Tuning a minibinder against a HigB family toxin

The surface this binder covers is a patch of beta sheet, with hydrophobic side chains in the middle and arginines around the rim, bordered by loops and a helix. It belongs to a HigB family toxin from a type II toxin-antitoxin system of Chitinophagaceae. All structures and changes in binding described here come from computation, and none is a laboratory measurement.

Target sequence: MRLLARPIVNDFIRKHPPASVPLNDWFRKTEKADWRDFVHVKETFNSCDGIGNDRYVFNIGGNNYCVVAMINFRARFVYIRGVLTHAEYDSMRGKLDSL

Starting minibinder, 94 residues: DEKFNKEHLVEDLIEILIEIAKKLAGSYKVVVEKNKNKKLILRFEYKPSKKFQELLKTFMEIVSILRQEGFKVKAKIKDLNKKKKKKEFELIIQ

Here is the predicted structure of the unmutated complex.
């Protein structure tokens, strides 16, 4: 998949250095992946959930971090909308699909 | 920071738009022009076909993303040859 808005993640890693390893692993797996639909996404990331409006949530580093991304399967891109700590994710319930 | 991220994002989206435009055009002309005033023009010739409906839909979804990010996007379609049903699509991004 093509990763868009990657600098958002670099900014998050700057504020949360322990996130570097699990987020870079997520990048590597996503860039190498050839996702045609959500079933293929779950084969790579079993804990990934759809949240509507073409948005998906990925659990990263156990339950420490979340990536919210828009996926276009036909154009083969993953548009990163935000990276959250678990605390930030809980506070943003009901707003994640508008990222 | 946020403006820097938007410029990088727009470059990636434009690259995807050019790739789709090449598929829509086939052997027909594709032109990309960058104006001094940060104006980008993507122009391609194509023949309308039902087989390209999903590609054109995907193209327009990416245009919608650009508009949502605050870019001024104009789209124009001209008839180039009515007998051959050849058209020109012009996209202007500001």
């Amino acid at each position: 998949m093509r990763l868009l808005a990657r600098p958002i993640v670099n900014d998050f890693i700057r504020k949360h250095p322990p996130a570097s390893v699990p987020l870079n692993d997520w990048f590597r797996k996503t860039e190498k992946a050839d996702w045609r639909d959500f079933v293929h996404v779950k084969e790579t990331f079993n804990s990934c959930d759809g949240i509507g409006n073409d948005r998906y949530v990925f659990n990263i580093g156990g339950n420490n971090y979340c990536v919210v991304a828009m996926i276009n399967f036909r154009a083969r891109f993953v548009y990163i909308r935000g990276v959250l700590t678990h605390a930030e994710y809980d506070s943003m319930r009901g707003k994640l699909d508008s990222l | 920071d946020e403006k820097f991220n938007k410029e990088h994002l727009v470059e990636d989206l434009i690259e995807i738009l050019i790739e789709i435009a090449k598929k829509l055009a086939g052997s027909y002309k594709v032109v990309v022009e960058k104006n001094k005033n940060k104006k980008l023009i993507l122009r391609f010739e194509y023949k309308p076909s039902k087989k390209f409906q999903e590609l054109l839909k995907t193209f327009m979804e990416i245009v919608s993303i650009l508009r949502q990010e605050g870019f001024k996007v104009k789209a124009k379609i001209k008839d180039l040859n009515k007998k051959k049903k050849k058209k020109e699509f012009e996209l202007i991004i500001q």

The binder lays two helices across the patch. The first runs past target R2 and L4, and the second stretches from target R74 to R81. Each step alters the parent sequence, meaning the best design so far, and is compared with it.

The first step, I16V in the binder's first helix, gives a predicted loss of affinity. Isoleucine rests against target R2, L4 and F77, whereas valine, one carbon smaller, reaches only R2. A new hydrogen bond from binder N5 to target D11 apparently cannot make up for the thinner packing, and I16 stays.

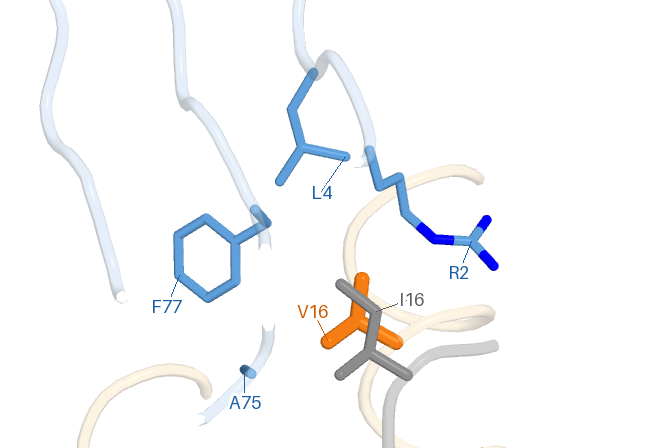
Binder substitution I16V, with the old side chain in gray, the new one in orange, and target R2, L4, A75 and F77 in blue. These views use one predicted model apiece and draw its polar contacts as dashes; the text goes by what most predictions agree on, which may be fewer bonds.

With K57G, in the second helix, predicted affinity decreases sharply. The lysine has no steady contact with the target, yet the variant can no longer be placed reliably on it. Glycine favors flexible backbones, so a likely cause is a less stable helix beneath the residues that do make contact. The parent sequence is unchanged.

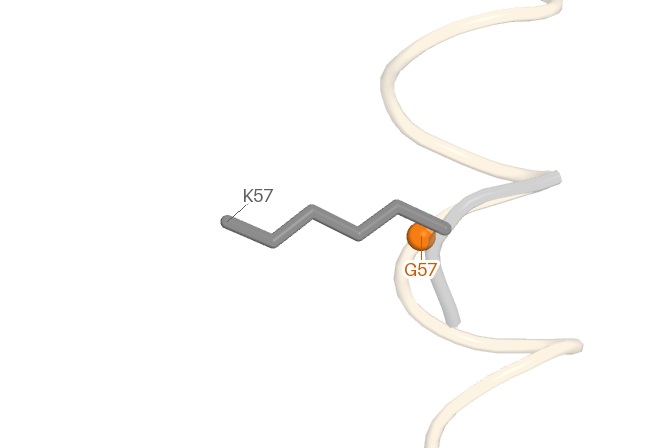
Binder substitution K57G, with no target residue near enough to draw.

The next step combines F4Y in the binder's N-terminal loop, L24K in the first helix and T58A in the second, and predicted affinity increases. Y4 lies against target A5 and P7, where phenylalanine had no lasting contact. Binder position 24 stays out of the interface, and A58 keeps threonine's contact with target R74 while giving up A75. Binder L13 now reaches target F77, and binder K57 replaces E54 in packing against target R74, despite their shared positive charge. The added loop contact and alanine's preference for helices are both plausible contributors, but their effects cannot be separated. All three substitutions enter the parent sequence.

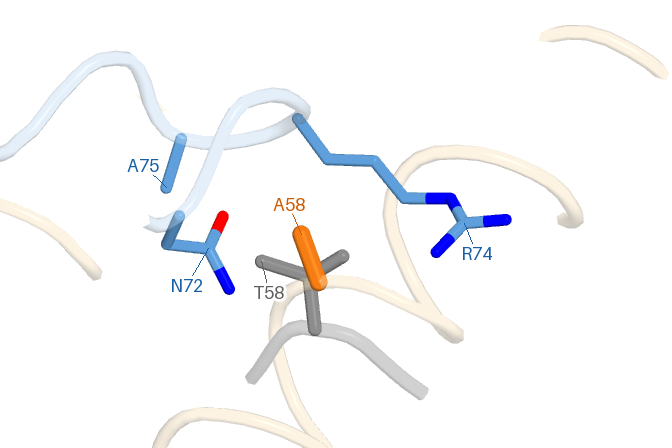
Binder substitution T58A beside target N72, R74 and A75.

I65L, in the second helix, brings a predicted gain and is carried forward. Both isomers touch target M70, F77 and Y79, but leucine branches farther from the backbone, which may suit this hydrophobic cluster and the helix better. New packing also appears between binder Y4 and target Y79, and between binder E61 and target R74.

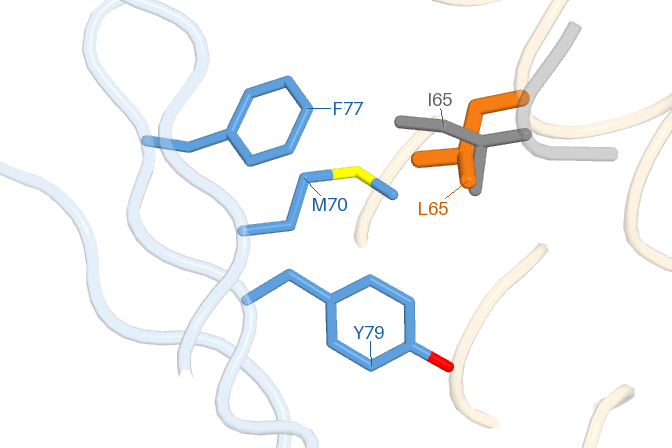
Binder substitution I65L with target M70, F77 and Y79.

D1N, at the binder's N-terminus, leaves predicted affinity about the same. Aspartate forms a salt bridge with target R14 but also sits near the negative target D11, while asparagine only grazes R14. Removing an attraction and a repulsion together may cancel out. Binder Y4 also slips off target Y79, and the parent sequence keeps D1.

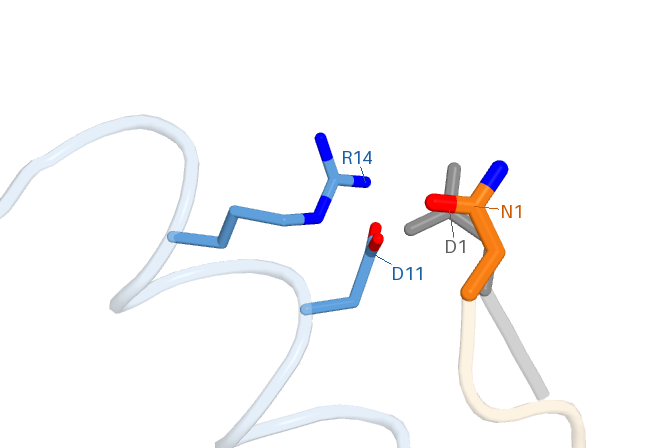
Binder substitution D1N near target D11 and R14.

Making E19K in the first helix together with K57P and A58V in the second produces a large predicted loss. In the parent sequence, E19 pairs with target R2, and K57 and A58 lean on target R74. The variant has no dependable bound arrangement to compare. Lysine would face a positive charge, proline breaks helical hydrogen bonding, and valine suits helices less than alanine does, so any of them could contribute. None is kept.

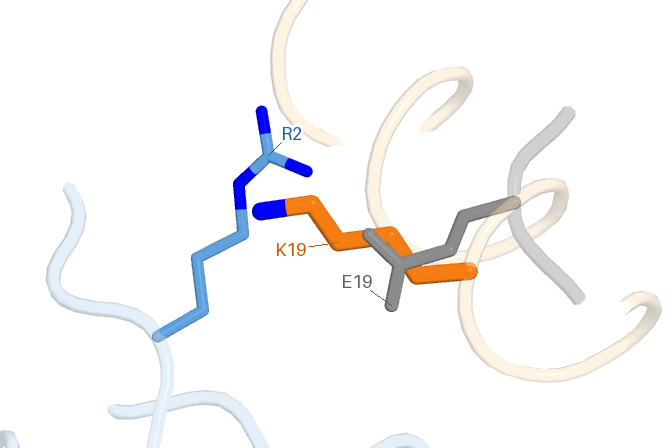
Binder substitution E19K near target R2, with the variant overlaid on the earlier design's pose.

K87V, in the binder's third strand, makes no appreciable difference to predicted affinity. Neither side chain engages the target, which fits the result, and K87 remains.

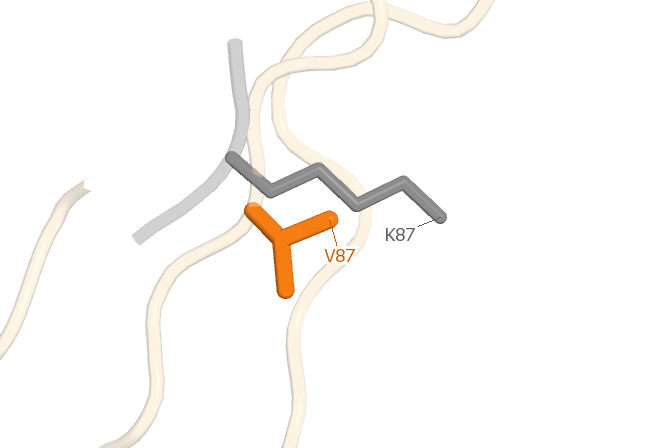
Binder substitution K87V, with no target residue within drawing range.

Predicted affinity also holds level with E54H in the second helix. Glutamate's salt bridge to target R74 gives way to a hydrogen bond and packing with the same arginine, perhaps an even trade, while binder Y4 loses touch with target Y79. The substitution is not adopted.

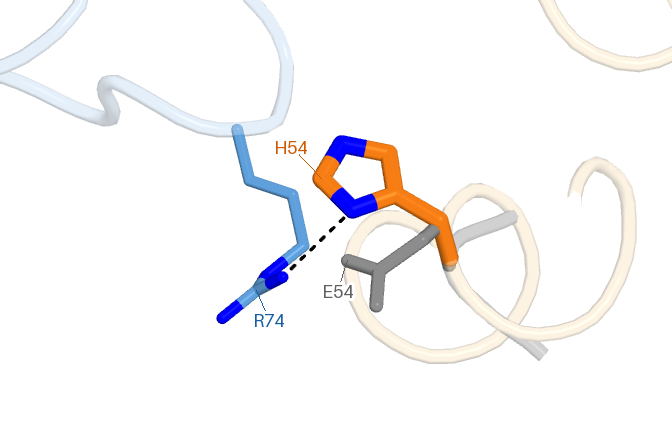
Binder substitution E54H beside target R74.

E69D, farther along the second helix, decreases predicted affinity. Aspartate keeps glutamate's salt bridge to target R81 and even adds a hydrogen bond to target Y79. Binder Y4 leaves Y79, but that also happened in steps with no predicted cost, so the contacts do not readily explain this loss. E69 is retained.

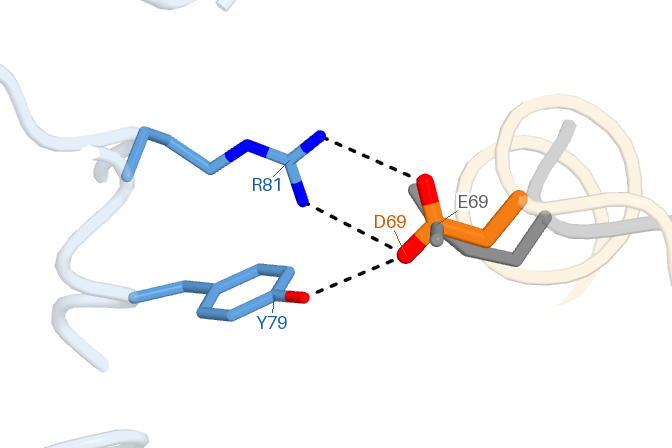
Binder substitution E69D with target Y79 and R81.

A predicted gain follows from I20L in the first helix. Both side chains lie against target A75, so no new contact accounts for it. Leucine may fit that spot more comfortably or steady the helix, as suggested for binder position 65. L20 joins the parent sequence.

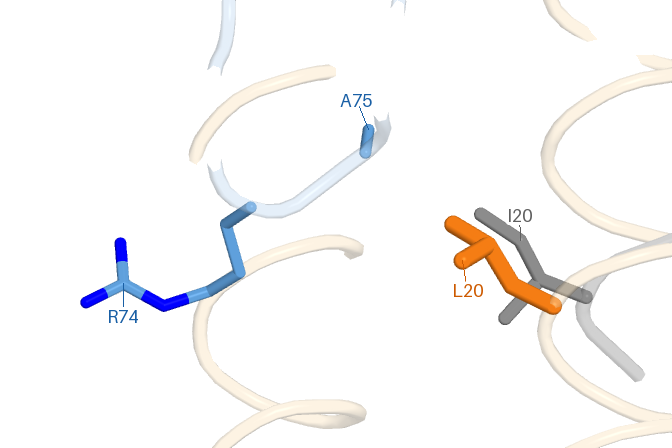
Binder substitution I20L near target R74 and A75.

K57G, tried on this updated parent sequence, gives a predicted loss and is dropped. Lysine now packs against target R74, which glycine scarcely reaches, and salt bridges from binder D1 to target R14 and from binder E54 to target R74 disappear. Removing a positive charge beside an arginine might look helpful. However, glycine also fared badly when K57 had no steady contact, so helix destabilization is the inference that fits both steps.

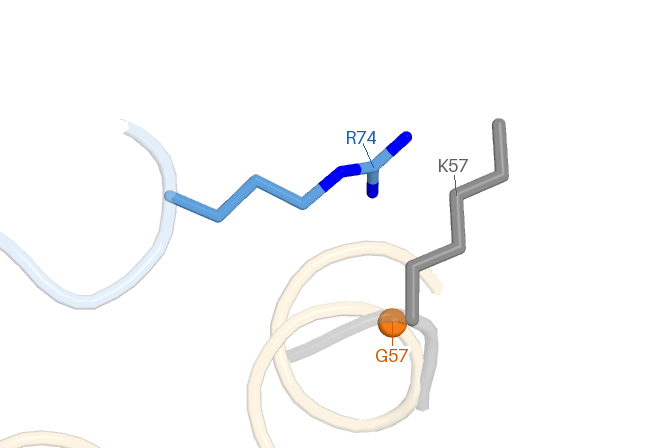
Binder substitution K57G beside target R74.

With D12E in the first helix, predicted affinity decreases. The longer side chain still touches target L4, but exchanges the salt bridge to target R2 for a hydrogen bond to the backbone of target A5. Binder L13 gains contact with target L4. Aspartate's shorter reach seems to put the charge in a more useful place, and D12 stays.

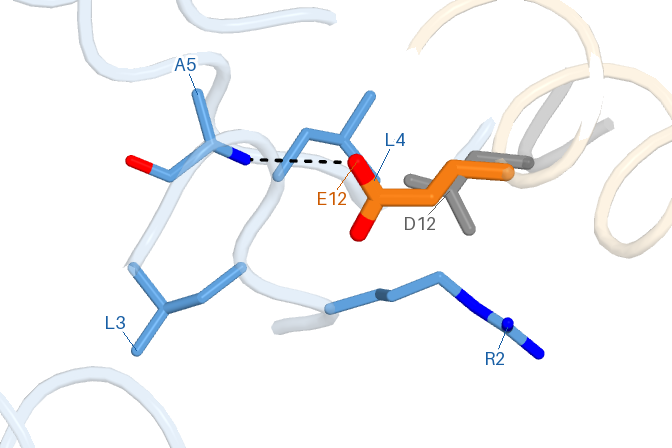
Binder substitution D12E with target R2, L3, L4 and A5.

H8D, in the first helix, is essentially neutral for predicted affinity. Neither residue holds a contact with the target. The salt bridge from binder D1 to target R14 is lost, suggesting again that it matters little. The parent sequence keeps H8.

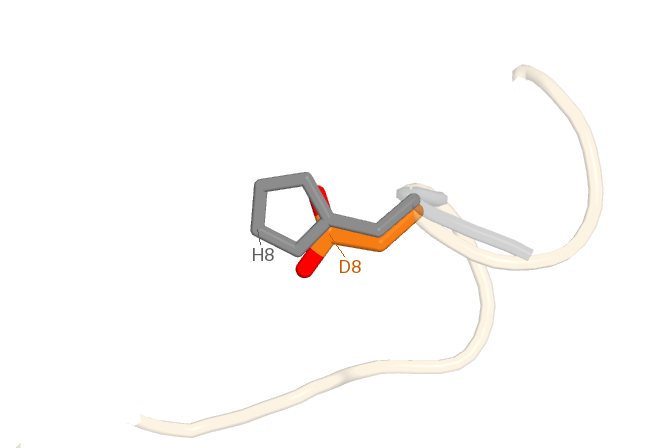
Binder substitution H8D, with no target residue close enough to show.

Combining I16V in the first helix, E45V in the first strand and K57G in the second helix leads to a large predicted loss. V16 keeps target F77 but loses R2 and L4, G57 hardly meets target R74, and binder position 45 is away from the interface throughout. Binder E54 loses its salt bridge, although binder L13 picks up target L4 and binder A58 and I62 pick up target A75. I16V and K57G were each unfavorable alone and may compound here, while the role of E45V is unknown. All are discarded.

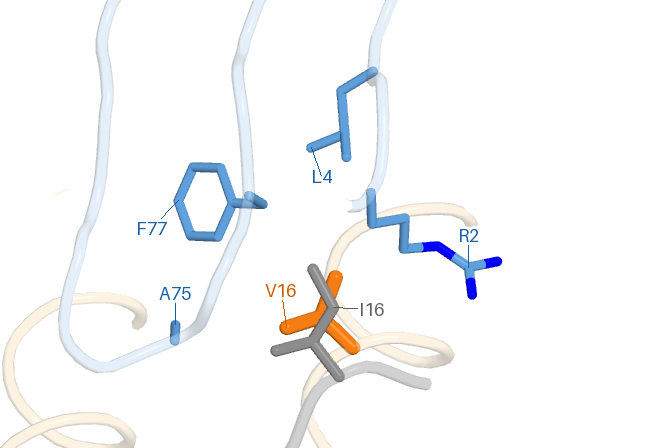
Binder substitution I16V with target R2, L4, A75 and F77.

E61Y, in the second helix, decreases predicted affinity steeply. Glutamate hydrogen bonds to target N72 and both packs and forms a salt bridge with target R74. Tyrosine instead hydrogen bonds to target D54 and lies against target D54, N72 and F77, while binder L13 loses its contact with F77. The ring probably sacrifices well-matched polar interactions and disturbs nearby packing, so E61 is retained.

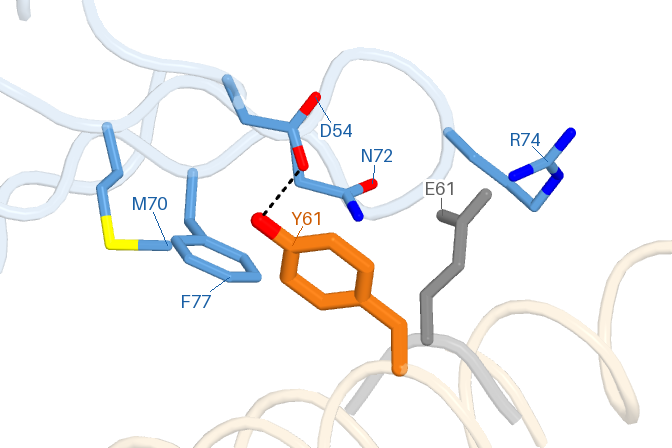
Binder substitution E61Y among target D54, M70, N72, R74 and F77.

At the same position, E61D leaves predicted affinity roughly unchanged. Aspartate gives up the packing on target R74 but preserves the salt bridge to it and the hydrogen bond to target N72. Binder E54 loses its bridge to R74, and the charge of binder K57 is no longer close to that arginine. Set beside the tyrosine result, this suggests that the carboxylate matters more here than side chain length. The parent sequence stays as it is.

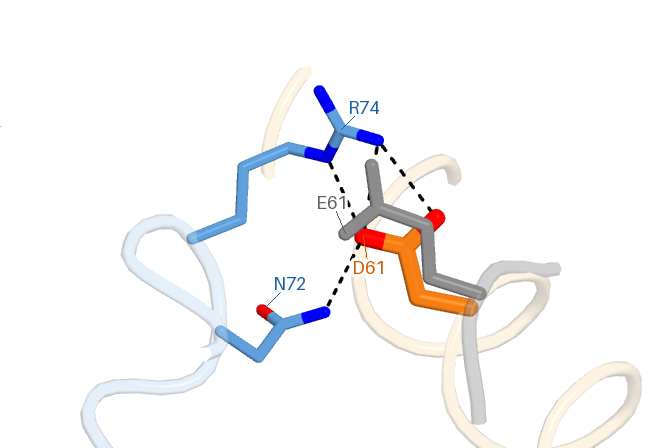
Binder substitution E61D with target N72 and R74.

The best design overall carries F4Y, I20L, L24K, T58A and I65L. It shows a large predicted gain over the start, and its interface is modelled with confidence.

Final sequence: DEKYNKEHLVEDLIEILIELAKKKAGSYKVVVEKNKNKKLILRFEYKPSKKFQELLKAFMEIVSLLRQEGFKVKAKIKDLNKKKKKKEFELIIQ

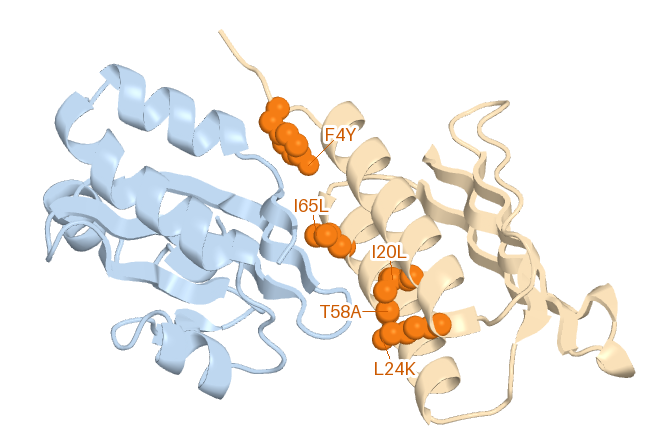
The whole final complex, with the target in pale blue, the binder in pale orange and side chains that differ from the start as orange spheres.

Against this target, the predictions favor a hydrophobic center presented on two intact helices. Binder I16 covers target R2, L4 and F77, and binder L65 covers target M70, F77 and Y79, with binder L9 and L13 alongside. Leucine is preferred to isoleucine at binder position 65 and at position 20, which faces target A75. Binder Y4 extends the contact to target A5 and P7, though its benefit is seen only together with K24 and A58.

Around that center, the predictions favor acidic side chains facing the arginines: binder D12, E15 and E19 at target R2, binder E61 at target R74 and N72, and binder E69 at target R81. Length depends on the site, with aspartate preferred at binder position 12, glutamate at 69 and either at 61. Binder positions 1, 8, 54 and 87 tolerate the substitutions tried. The changes to avoid are shrinking I16, replacing the acid at 61 with a bulky ring, and putting glycine, or probably proline, into the helix at 57.